A phenylalanine on an exposed β-strand is the landmark of this site on a bacterial thioesterase. The strand offers its backbone edge for pairing, with a helix on one side and a hydrophobic patch near its far end.

The target sequence is: MARVTLDLPDKFTFITRMAVRVSDINYGNHLGNDRMVSLLHEARLRYLRKYDFGEFNVGGVGIMVTDIAVSFLQQSFVGDDLTFQVGITDFNKYGCDFIYMVTNESQDRVIATAKTGIVFYDYDERKITPVPPVFYERCAPDQVLAMEE

The starting design, a 68-residue minibinder, is: RRYRYRTTTLLYRGERGVVAEIEYRYDVDNPDTGVGAELVIRFNEDLLDELPDDPDALAAAVYARAEQ

The two are predicted to dock like this:
Amino acid sequence: MARVTLDLPDKFTFITRMAVRVSDINYGNHLGNDRMVSLLHEARLRYLRKYDFGEFNVGGVGIMVTDIAVSFLQQSFVGDDLTFQVGITDFNKYGCDFIYMVTNESQDRVIATAKTGIVFYDYDERKITPVPPVFYERCAPDQVLAMEE
Amino acid sequence: RRYRYRTTTLLYRGERGVVAEIEYRYDVDNPDTGVGAELVIRFNEDLLDELPDDPDALAAAVYARAEQ
């Protein structure tokens, strides 16, 4: 059983904000944990869009999720403004991890932490590919070390 | 007070085997809040061609079922 234990503050390079909407609320009148997973996905998409990428087009190949881990730490409610800090770490030849810290702005509290592991995938050849150089160049210019292995 | 956790393990099967293993842990004494829950999903990299089109939506749907 894996736990999400992240040493995170120095690895976040992107911030986006999302409000909790009435459509995100469960029967207990708080943000549903399933909806948090959906918001984490949106944050990752916004990260990719910042560099003119998409889930299906990073240097001509796509991204596939290989694992997801989420710790749900605090509740949040309609009208709360959430800050999503997103970064990448733990590169290997074929992929990396997206890491997330979600904070409720009005209360300055971390409400969730998360990781999504990814690999790069060539949909035309139907195989895992090495991390595209353009991804390293744009998103992690100081983290080129894993490309050569 | 003592923490009492339940871990539910779910397997998502494709044509050639298990495509994903889902572990969901929650606090049985405070299940309605969702606080303290942990979700872990691992996809089988050998069967990536059998993954659902939206693995993040699958993760969200699995969590919703586990709460019910």
């Amino acid at each position: 059983m894996a736990r999400v234990t992240l040493d995170l503050p120095d690895k976040f390079t992107f911030i986006t904000r999302m409000a909790v909407r009435v459509s995100d609320i469960n029967y207990g009148n708080h943000l549903g944990n399933d909806r948090m997973v959906s918001l984490l996905h949106e944050a990752r998409l916004r990260y990719l869009r910042k560099y003119d990428f998409g889930e299906f087009n990073v240097g001509g190949v796509g991204i596939m999720v290989t694992d997801i881990a989420v710790s749900f730490l605090q509740q949040s409610f309609v009208g709360d403004d959430l800050t999503f800090q997103v970064g990448i770490t733990d590169f290997n030849k074929y992929g990396c991890d997206f890491i997330y810290m979600v904070t409720n702005e009005s209360q300055d509290r971390v409400i969730a932490t998360a990781k999504t592991g990814i690999v790069f995938y060539d949909y035309d050849e139907r195989k895992i590919t090495p991390v595209p150089p353009v991804f390293y160049e744009r998103c992690a210019p100081d983290q080129v070390l894993a490309m050569e292995e | 007070r003592r923490y009492r956790y339940r871990t539910t393990t779910l397997l998502y099967r494709g044509e050639r085997g298990v495509v994903a293993e889902i572990e969901y842990r929650y606090d049985v004494d405070n299940p309605d809040t969702g606080v303290g829950a942990e979700l872990v999903i691992r996809f089988n990299e050998d069967l990536l061609d059998e993954l659902p089109d939206d693995p993040d939506a699958l993760a969200a749907a699995v969590y919703a079922r586990a709460e019910q």

The binder's third strand pairs with the target from Thr66 to that phenylalanine, Phe72, while its helix lies against the target's helix. All structures and binding outcomes here are predictions, with no laboratory measurements behind them. Each candidate is made from and compared with the reference, the best design so far.

Does Thr7Val/Leu48Phe compromise recognition of the target? Yes, predicted recognition is severely compromised. In the reference, binder Thr7 only grazes target Met1, while the loop residue Leu48 rests against target Met64, Tyr121 and Ile128. A rigid ring may fit that patch badly, but the candidate has no reliable pose, and neither mutation can be blamed alone.

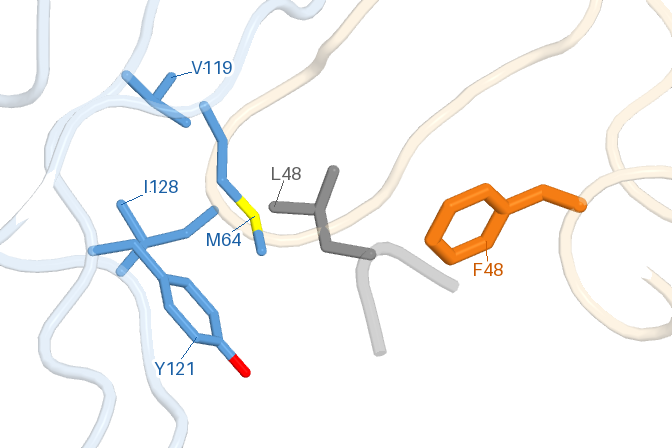
Leu48Phe is shown near target Met64, Val119, Tyr121 and Ile128, with the old side chain gray, the new one orange and target residues blue. Only one of the repeated predictions is pictured each time, with dashes for its possible hydrogen bonds; the text goes by what most predictions agree on, which may be fewer bonds.

Arg25Pro/Val40Lys: keep or toss, binding-wise? Toss; predicted binding worsens sharply. Binder Arg25 lies against target Met1, and Val40 brushes target Ala2, Ile68 and Ala69. Both sit in strands, where proline, lacking a backbone NH, tends to disrupt pairing. That is one possible cause, but the candidate cannot be placed confidently enough to tell.

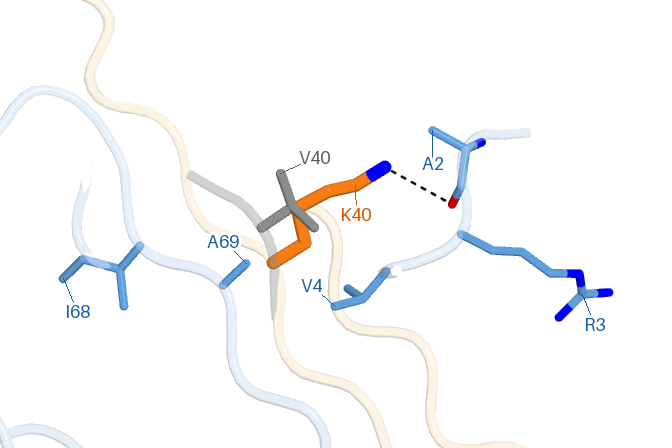
Val40Lys is shown with target Ala2, Arg3, Val4, Ile68 and Ala69.

Is Glu38Lys/Asp54Asn a neutral change as far as binding goes? No, it's predicted to be highly detrimental. Glu38, on the binder's pairing strand, touches target Ser71, and the loop residue Asp54 skims target His41. The mutations make the binder more positive, which may matter, though no dependable pose emerges to show how.

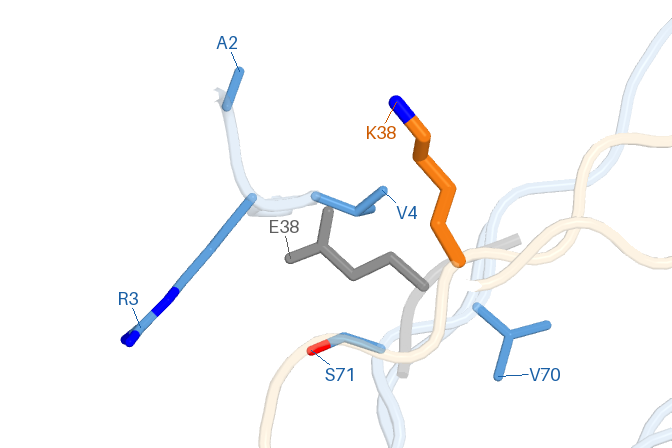
Glu38Lys appears beside target Arg3, Val70 and Ser71.

Does Arg25Phe compromise recognition? Yes, modelled recognition suffers greatly, and the binder's placement becomes uncertain. Binder Arg25 touches target Met1 but also sits near the positive charge of target Arg3, so replacing it removes a possible repulsion. The contacts don't explain the loss.

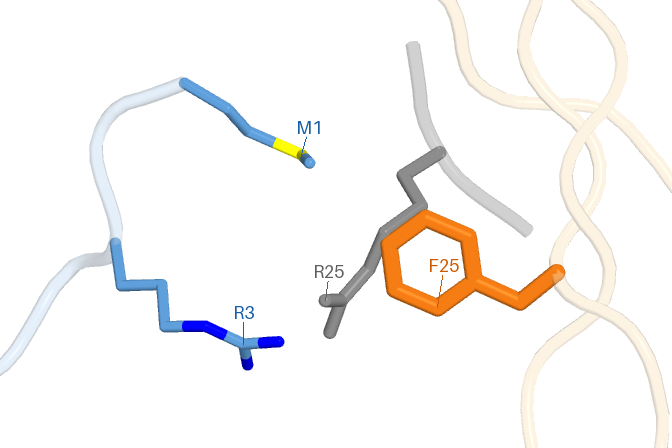
Arg25Phe is drawn with target Met1 and Arg3.

Leu48Met: keep or toss? Either. Predicted binding is about the same, so the reference stays. Methionine holds on to target Met64 but gives up leucine's packing with Tyr121 and Ile128, while binder Ala37 settles against target Phe72. A flexible hydrophobic side chain of similar size seems an adequate substitute.

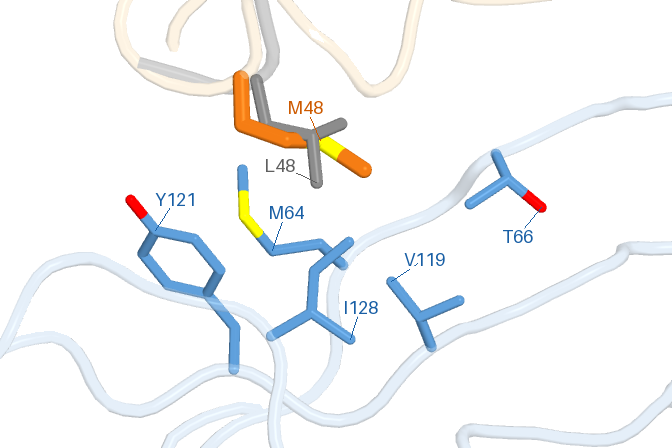
Leu48Met is shown among target Met64, Thr66, Val119, Tyr121 and Ile128.

Is Pro55Leu neutral for binding? No, it's predicted to be beneficial, and this candidate becomes the reference. Leucine, at the start of the binder's helix, touches target Val65 just as proline does. Elsewhere, binder Tyr24 gains a hydrogen bond to target Asn33, and binder Leu39 and Ile41 pack against target Phe72 and Ile68, respectively. Binder Asp56 loses its contact with target His41 and its salt bridge to Arg44. The benefit may therefore come from a resettling of the whole interface.

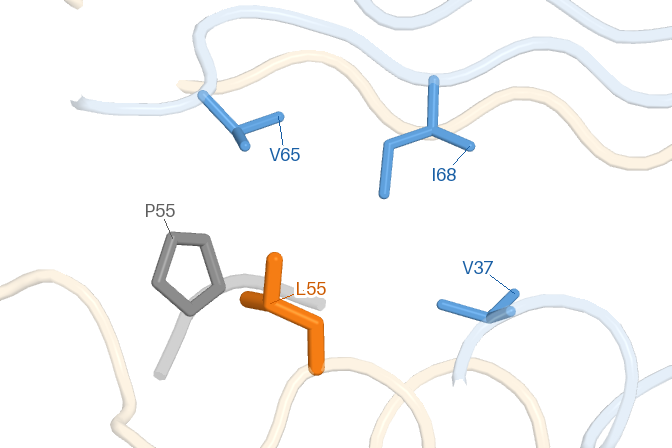
Pro55Leu appears with target Val37, Val65 and Ile68.

Does Val35Leu/Leu48Ala compromise recognition of the target? Yes, computed recognition falls steeply. Binder Leu35 keeps valine's loop contacts with target Gln74 and Gln75, but Ala48 retains only Met64 of the target's hydrophobic patch. Binder Gly34 also loses its backbone hydrogen bond to target Asn33. Either mutation could contribute.

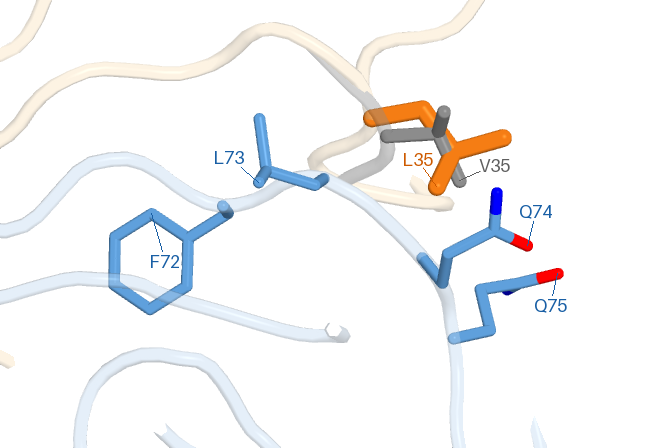
Val35Leu is drawn beside target Phe72, Leu73, Gln74 and Gln75.

Leu48Ala alone: keep or toss? Toss; predicted binding worsens. Alanine touches target Met64 and Tyr121 but misses Ile128, and binder Leu55 slips off target Val65. A methyl group is probably too small to cover the patch. The milder loss here suggests that Val35Leu adds to the harm in the previous candidate.

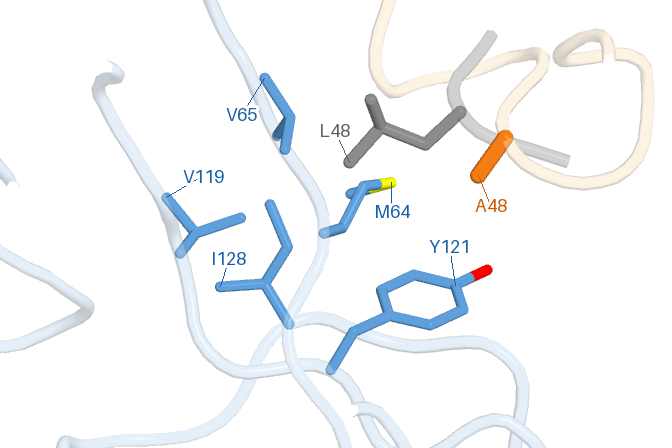
Leu48Ala is shown with target Met64, Val65, Val119, Tyr121 and Ile128.

Is Tyr24Phe a neutral change? No, it's detrimental to modelled binding. Tyr24, on the binder's second strand, hydrogen-bonds to target Asn33, whereas phenylalanine makes no lasting target contact. The bond from binder Gly34 to the same asparagine goes too. Since the side chains differ only by a hydroxyl, that group appears to matter.

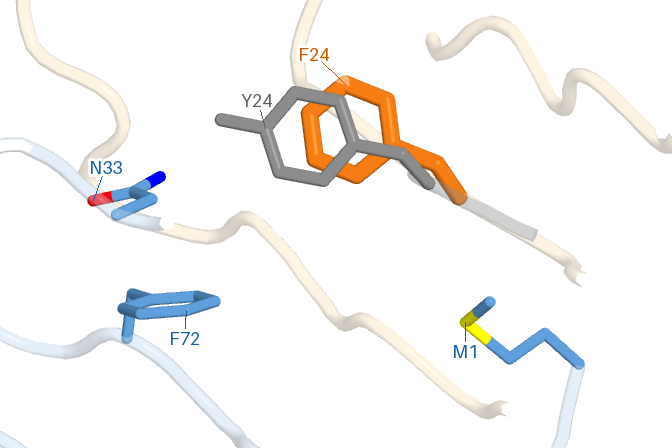
Tyr24Phe appears near target Met1, Asn33 and Phe72.

Does Asp32Leu/Glu45Gln compromise recognition? No, predicted recognition is essentially unaffected, and the reference stands. Binder Asp32's backbone hydrogen bond to target His30 gives way to a glancing contact, and binder Gly34 loses its bond to target Asn33. Binder Gln45 rests on target Thr66 as glutamate does. Neither loop position seems to need its negative charge.

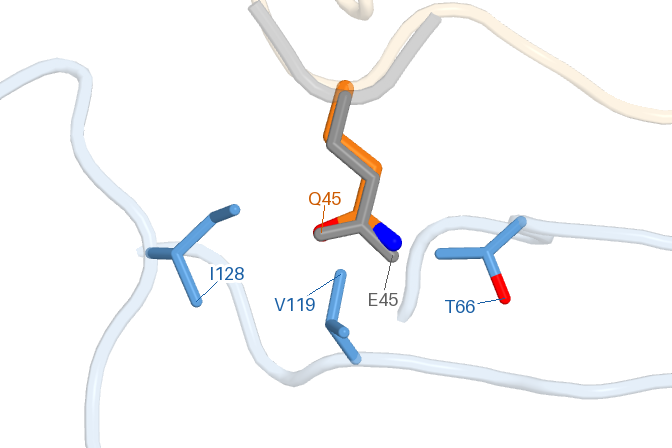
Glu45Gln is drawn with target Thr66, Val119 and Ile128.

Leu48Pro/Leu55Pro: keep or toss, binding-wise? Toss; computed binding is far worse. The binder's leucines cover target Met64, Tyr121, Ile128 and Val65, whereas neither proline keeps a steady hold on the target. Binder Asp56 also loses its links to target Arg35 and Ser38. This undoes the earlier gain at position 55, and proline at 48 may additionally distort the loop.

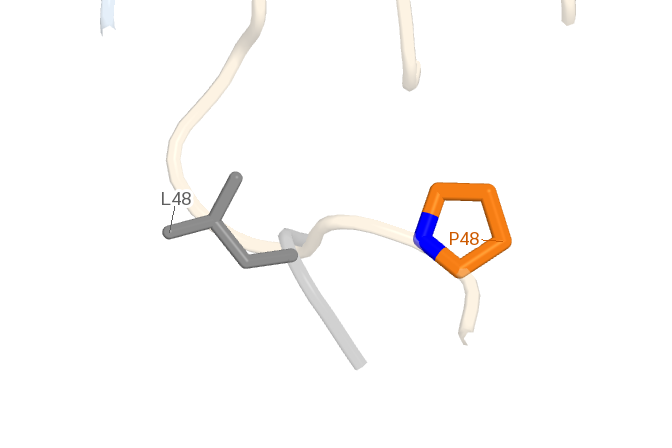
The binder's Leu48Pro mutation is shown in close-up.

Is Asp49Trp neutral as far as binding goes? No, it's predicted to be very damaging. In the reference, this binder loop residue only grazes target Tyr121 and Arg126, and tryptophan does no more. Farther away, binder Asp56 parts from target Arg35 and Val37, and binder Ala59 from target Asp34. Losing a negative charge near arginine may hurt, but the local contacts hardly explain so large an effect.

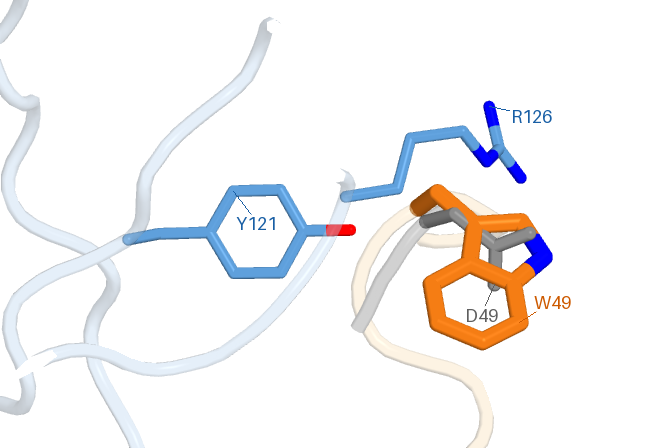
Asp49Trp appears beside target Tyr121 and Arg126.

Does Leu39Trp compromise recognition of the target? Yes, modelled recognition is badly compromised. Tryptophan keeps leucine's backbone pairing with target Val70 and its contact with Phe72, and also reaches target Asn33, Asp34 and Val37. However, binder Tyr24, Leu55 and Asp56 lose their respective links to target Asn33, Val65 and Arg35. The large ring probably acts as a wedge, gaining contacts at its neighbors' expense.

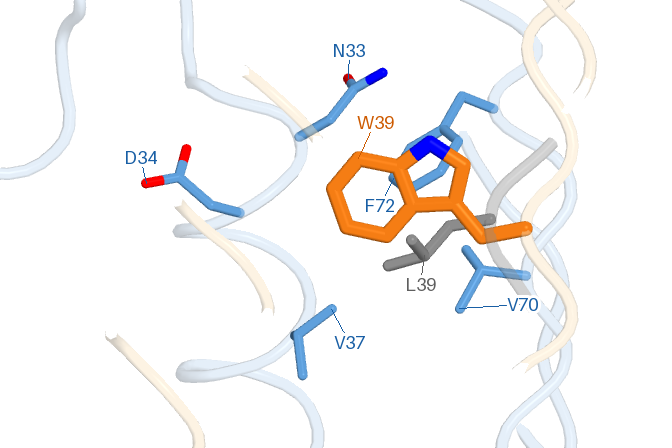
Leu39Trp is shown among target Asn33, Asp34, Val37, Val70 and Phe72.

Gly34Leu: keep or toss? Toss; expected binding drops drastically. Binder Gly34 makes a backbone hydrogen bond to target Asn33, and the leucine candidate yields no trustworthy pose. Glycine allows tight turns and close approaches, so this loop may lack the geometry or the room for a side chain.

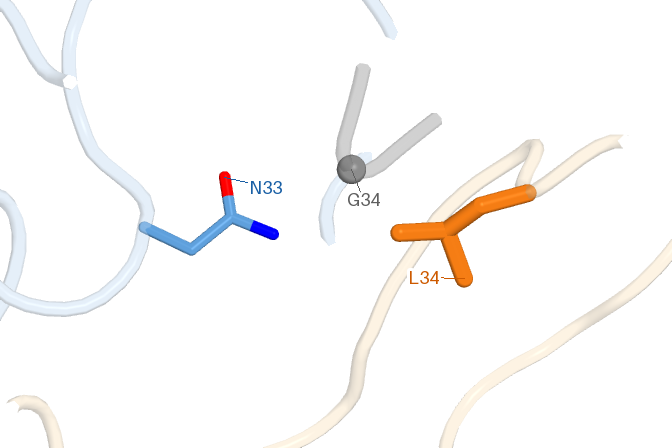
Gly34Leu is drawn with target Asn33.

Is Leu51Gln a neutral change? No, it's beneficial to predicted binding, and it joins Pro55Leu in the reference. Leucine in this binder loop scarcely reaches target Val65, whereas glutamine hydrogen-bonds to that residue's backbone. Binder Leu55 also gains packing against target Ile68. Even a hydrophobic target residue has polar backbone atoms, and the amide seems well placed to use them.

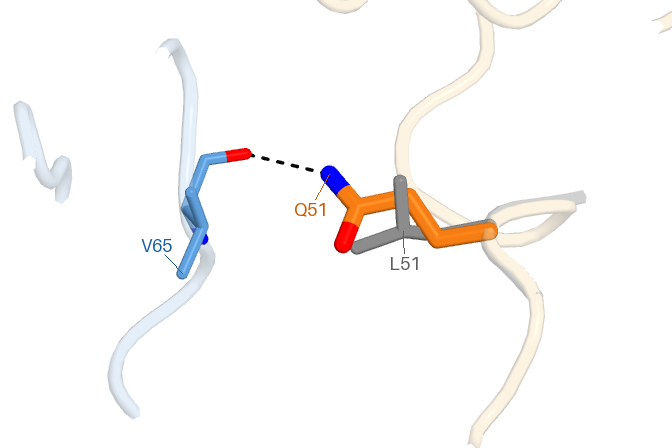
Leu51Gln appears next to target Val65.

Does Asp56Ala/Tyr63Ile compromise recognition? No, predicted recognition improves, and both helix mutations enter the reference. Binder Ala56 keeps contact with target Val37 while giving up aspartate's salt bridge to Arg35 and hydrogen bond to Ser38. Binder Ile63 nestles against target Asn33 and Asp34, whereas the outgoing tyrosine only brushes target Asn26. Binder Thr33 gains a backbone hydrogen bond to target Gln75. Closer packing may outweigh the lost polar contacts, though neither mutation can take sole credit.

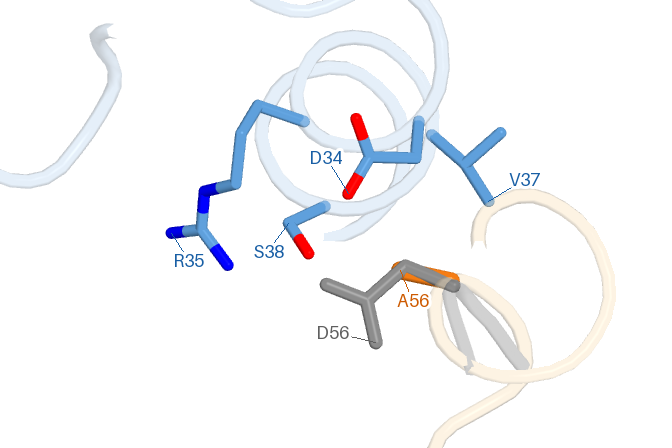
Asp56Ala is shown with target Asp34, Arg35, Val37 and Ser38.

Leu55Ile: keep or toss? Either. Computed binding hardly changes, and the reference keeps leucine. Isoleucine still touches target Val65 but not Ile68, and a salt bridge from binder Asp49 to target Arg126 disappears. Either aliphatic side chain appears to serve at this end of the helix.

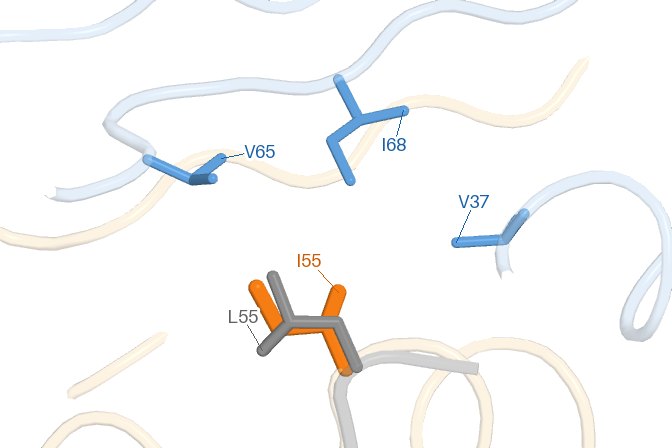
Leu55Ile is drawn near target Val37, Val65 and Ile68.

Is Glu38Ser/Ala56Glu neutral for binding? Yes, it's predicted to be roughly neutral, so the reference is unchanged. Binder Ser38, like the glutamate it replaces, only skims the target's strand. Binder Glu56 trades alanine's contact with target Val37 for a salt bridge to Arg35 and a hydrogen bond to Ser38, but it also approaches the negative charge of target Asp34.

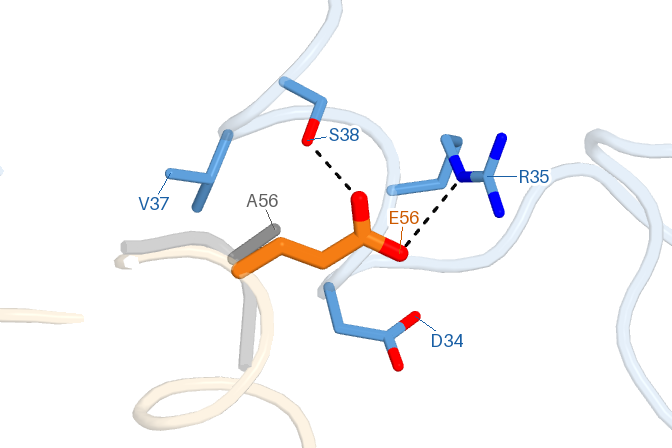
Ala56Glu, from the double mutant, appears with target Asp34, Arg35, Val37 and Ser38.

Does Ala56Glu alone compromise recognition? No, modelled recognition is about the same, and alanine stays. Glutamate again leaves target Val37 and bonds to Arg35 and Ser38 while lying close to Asp34. Attraction and repulsion plausibly offset each other on this mixed surface. The matching outcomes also suggest that Glu38Ser matters little.

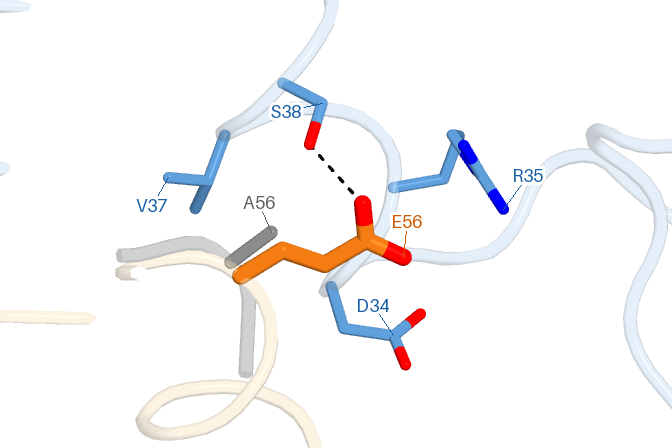
Ala56Glu alone is shown with target Asp34, Arg35, Val37 and Ser38.

The best design overall carries Leu51Gln/Pro55Leu/Asp56Ala/Tyr63Ile. It is predicted to bind far better than the start, and its interface is modelled with confidence.

Its sequence is: RRYRYRTTTLLYRGERGVVAEIEYRYDVDNPDTGVGAELVIRFNEDLLDEQPDDLAALAAAVIARAEQ

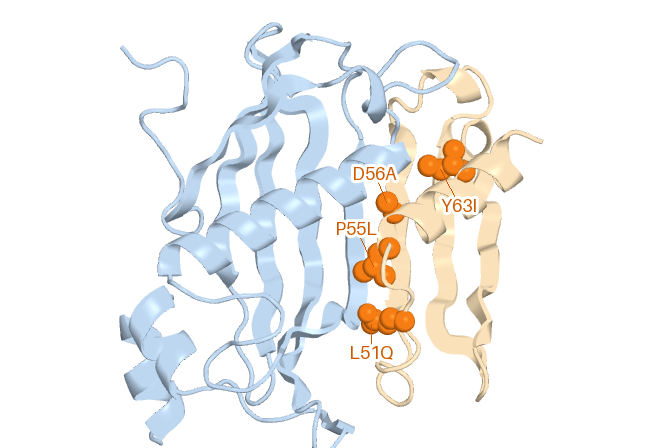
The final complex shows the target in pale blue and the binder in pale orange, with side chains that differ from the start as orange spheres.

The predictions favor a binder that extends the target's sheet. Binder Gly36 and Ala37 pair through the backbone with target Phe72, while binder Leu39, Ile41 and Phe43 pair with target Val70, Ile68 and Thr66, respectively. Around this strand, they favor medium-sized hydrophobic side chains: leucine at binder position 39, leucine or methionine at 48 against target Met64, and leucine or isoleucine at 55 against target Val65.

The favored polar groups have specific partners, with binder Tyr24 reaching target Asn33 and binder Gln51 reaching the backbone of target Val65. On the binder's helix, isoleucine at 63 does well together with alanine or glutamate at 56, so a salt bridge there appears optional.

The predictions argue for keeping binder Gly34 and Arg25, and against tryptophan at 39 or 49, alanine at 48, or removal of the hydroxyl at 24. Proline at 25 or 48, phenylalanine at 48, leucine at 35 and lysine at 38 or 40 also call for caution, although each is seen only alongside another mutation.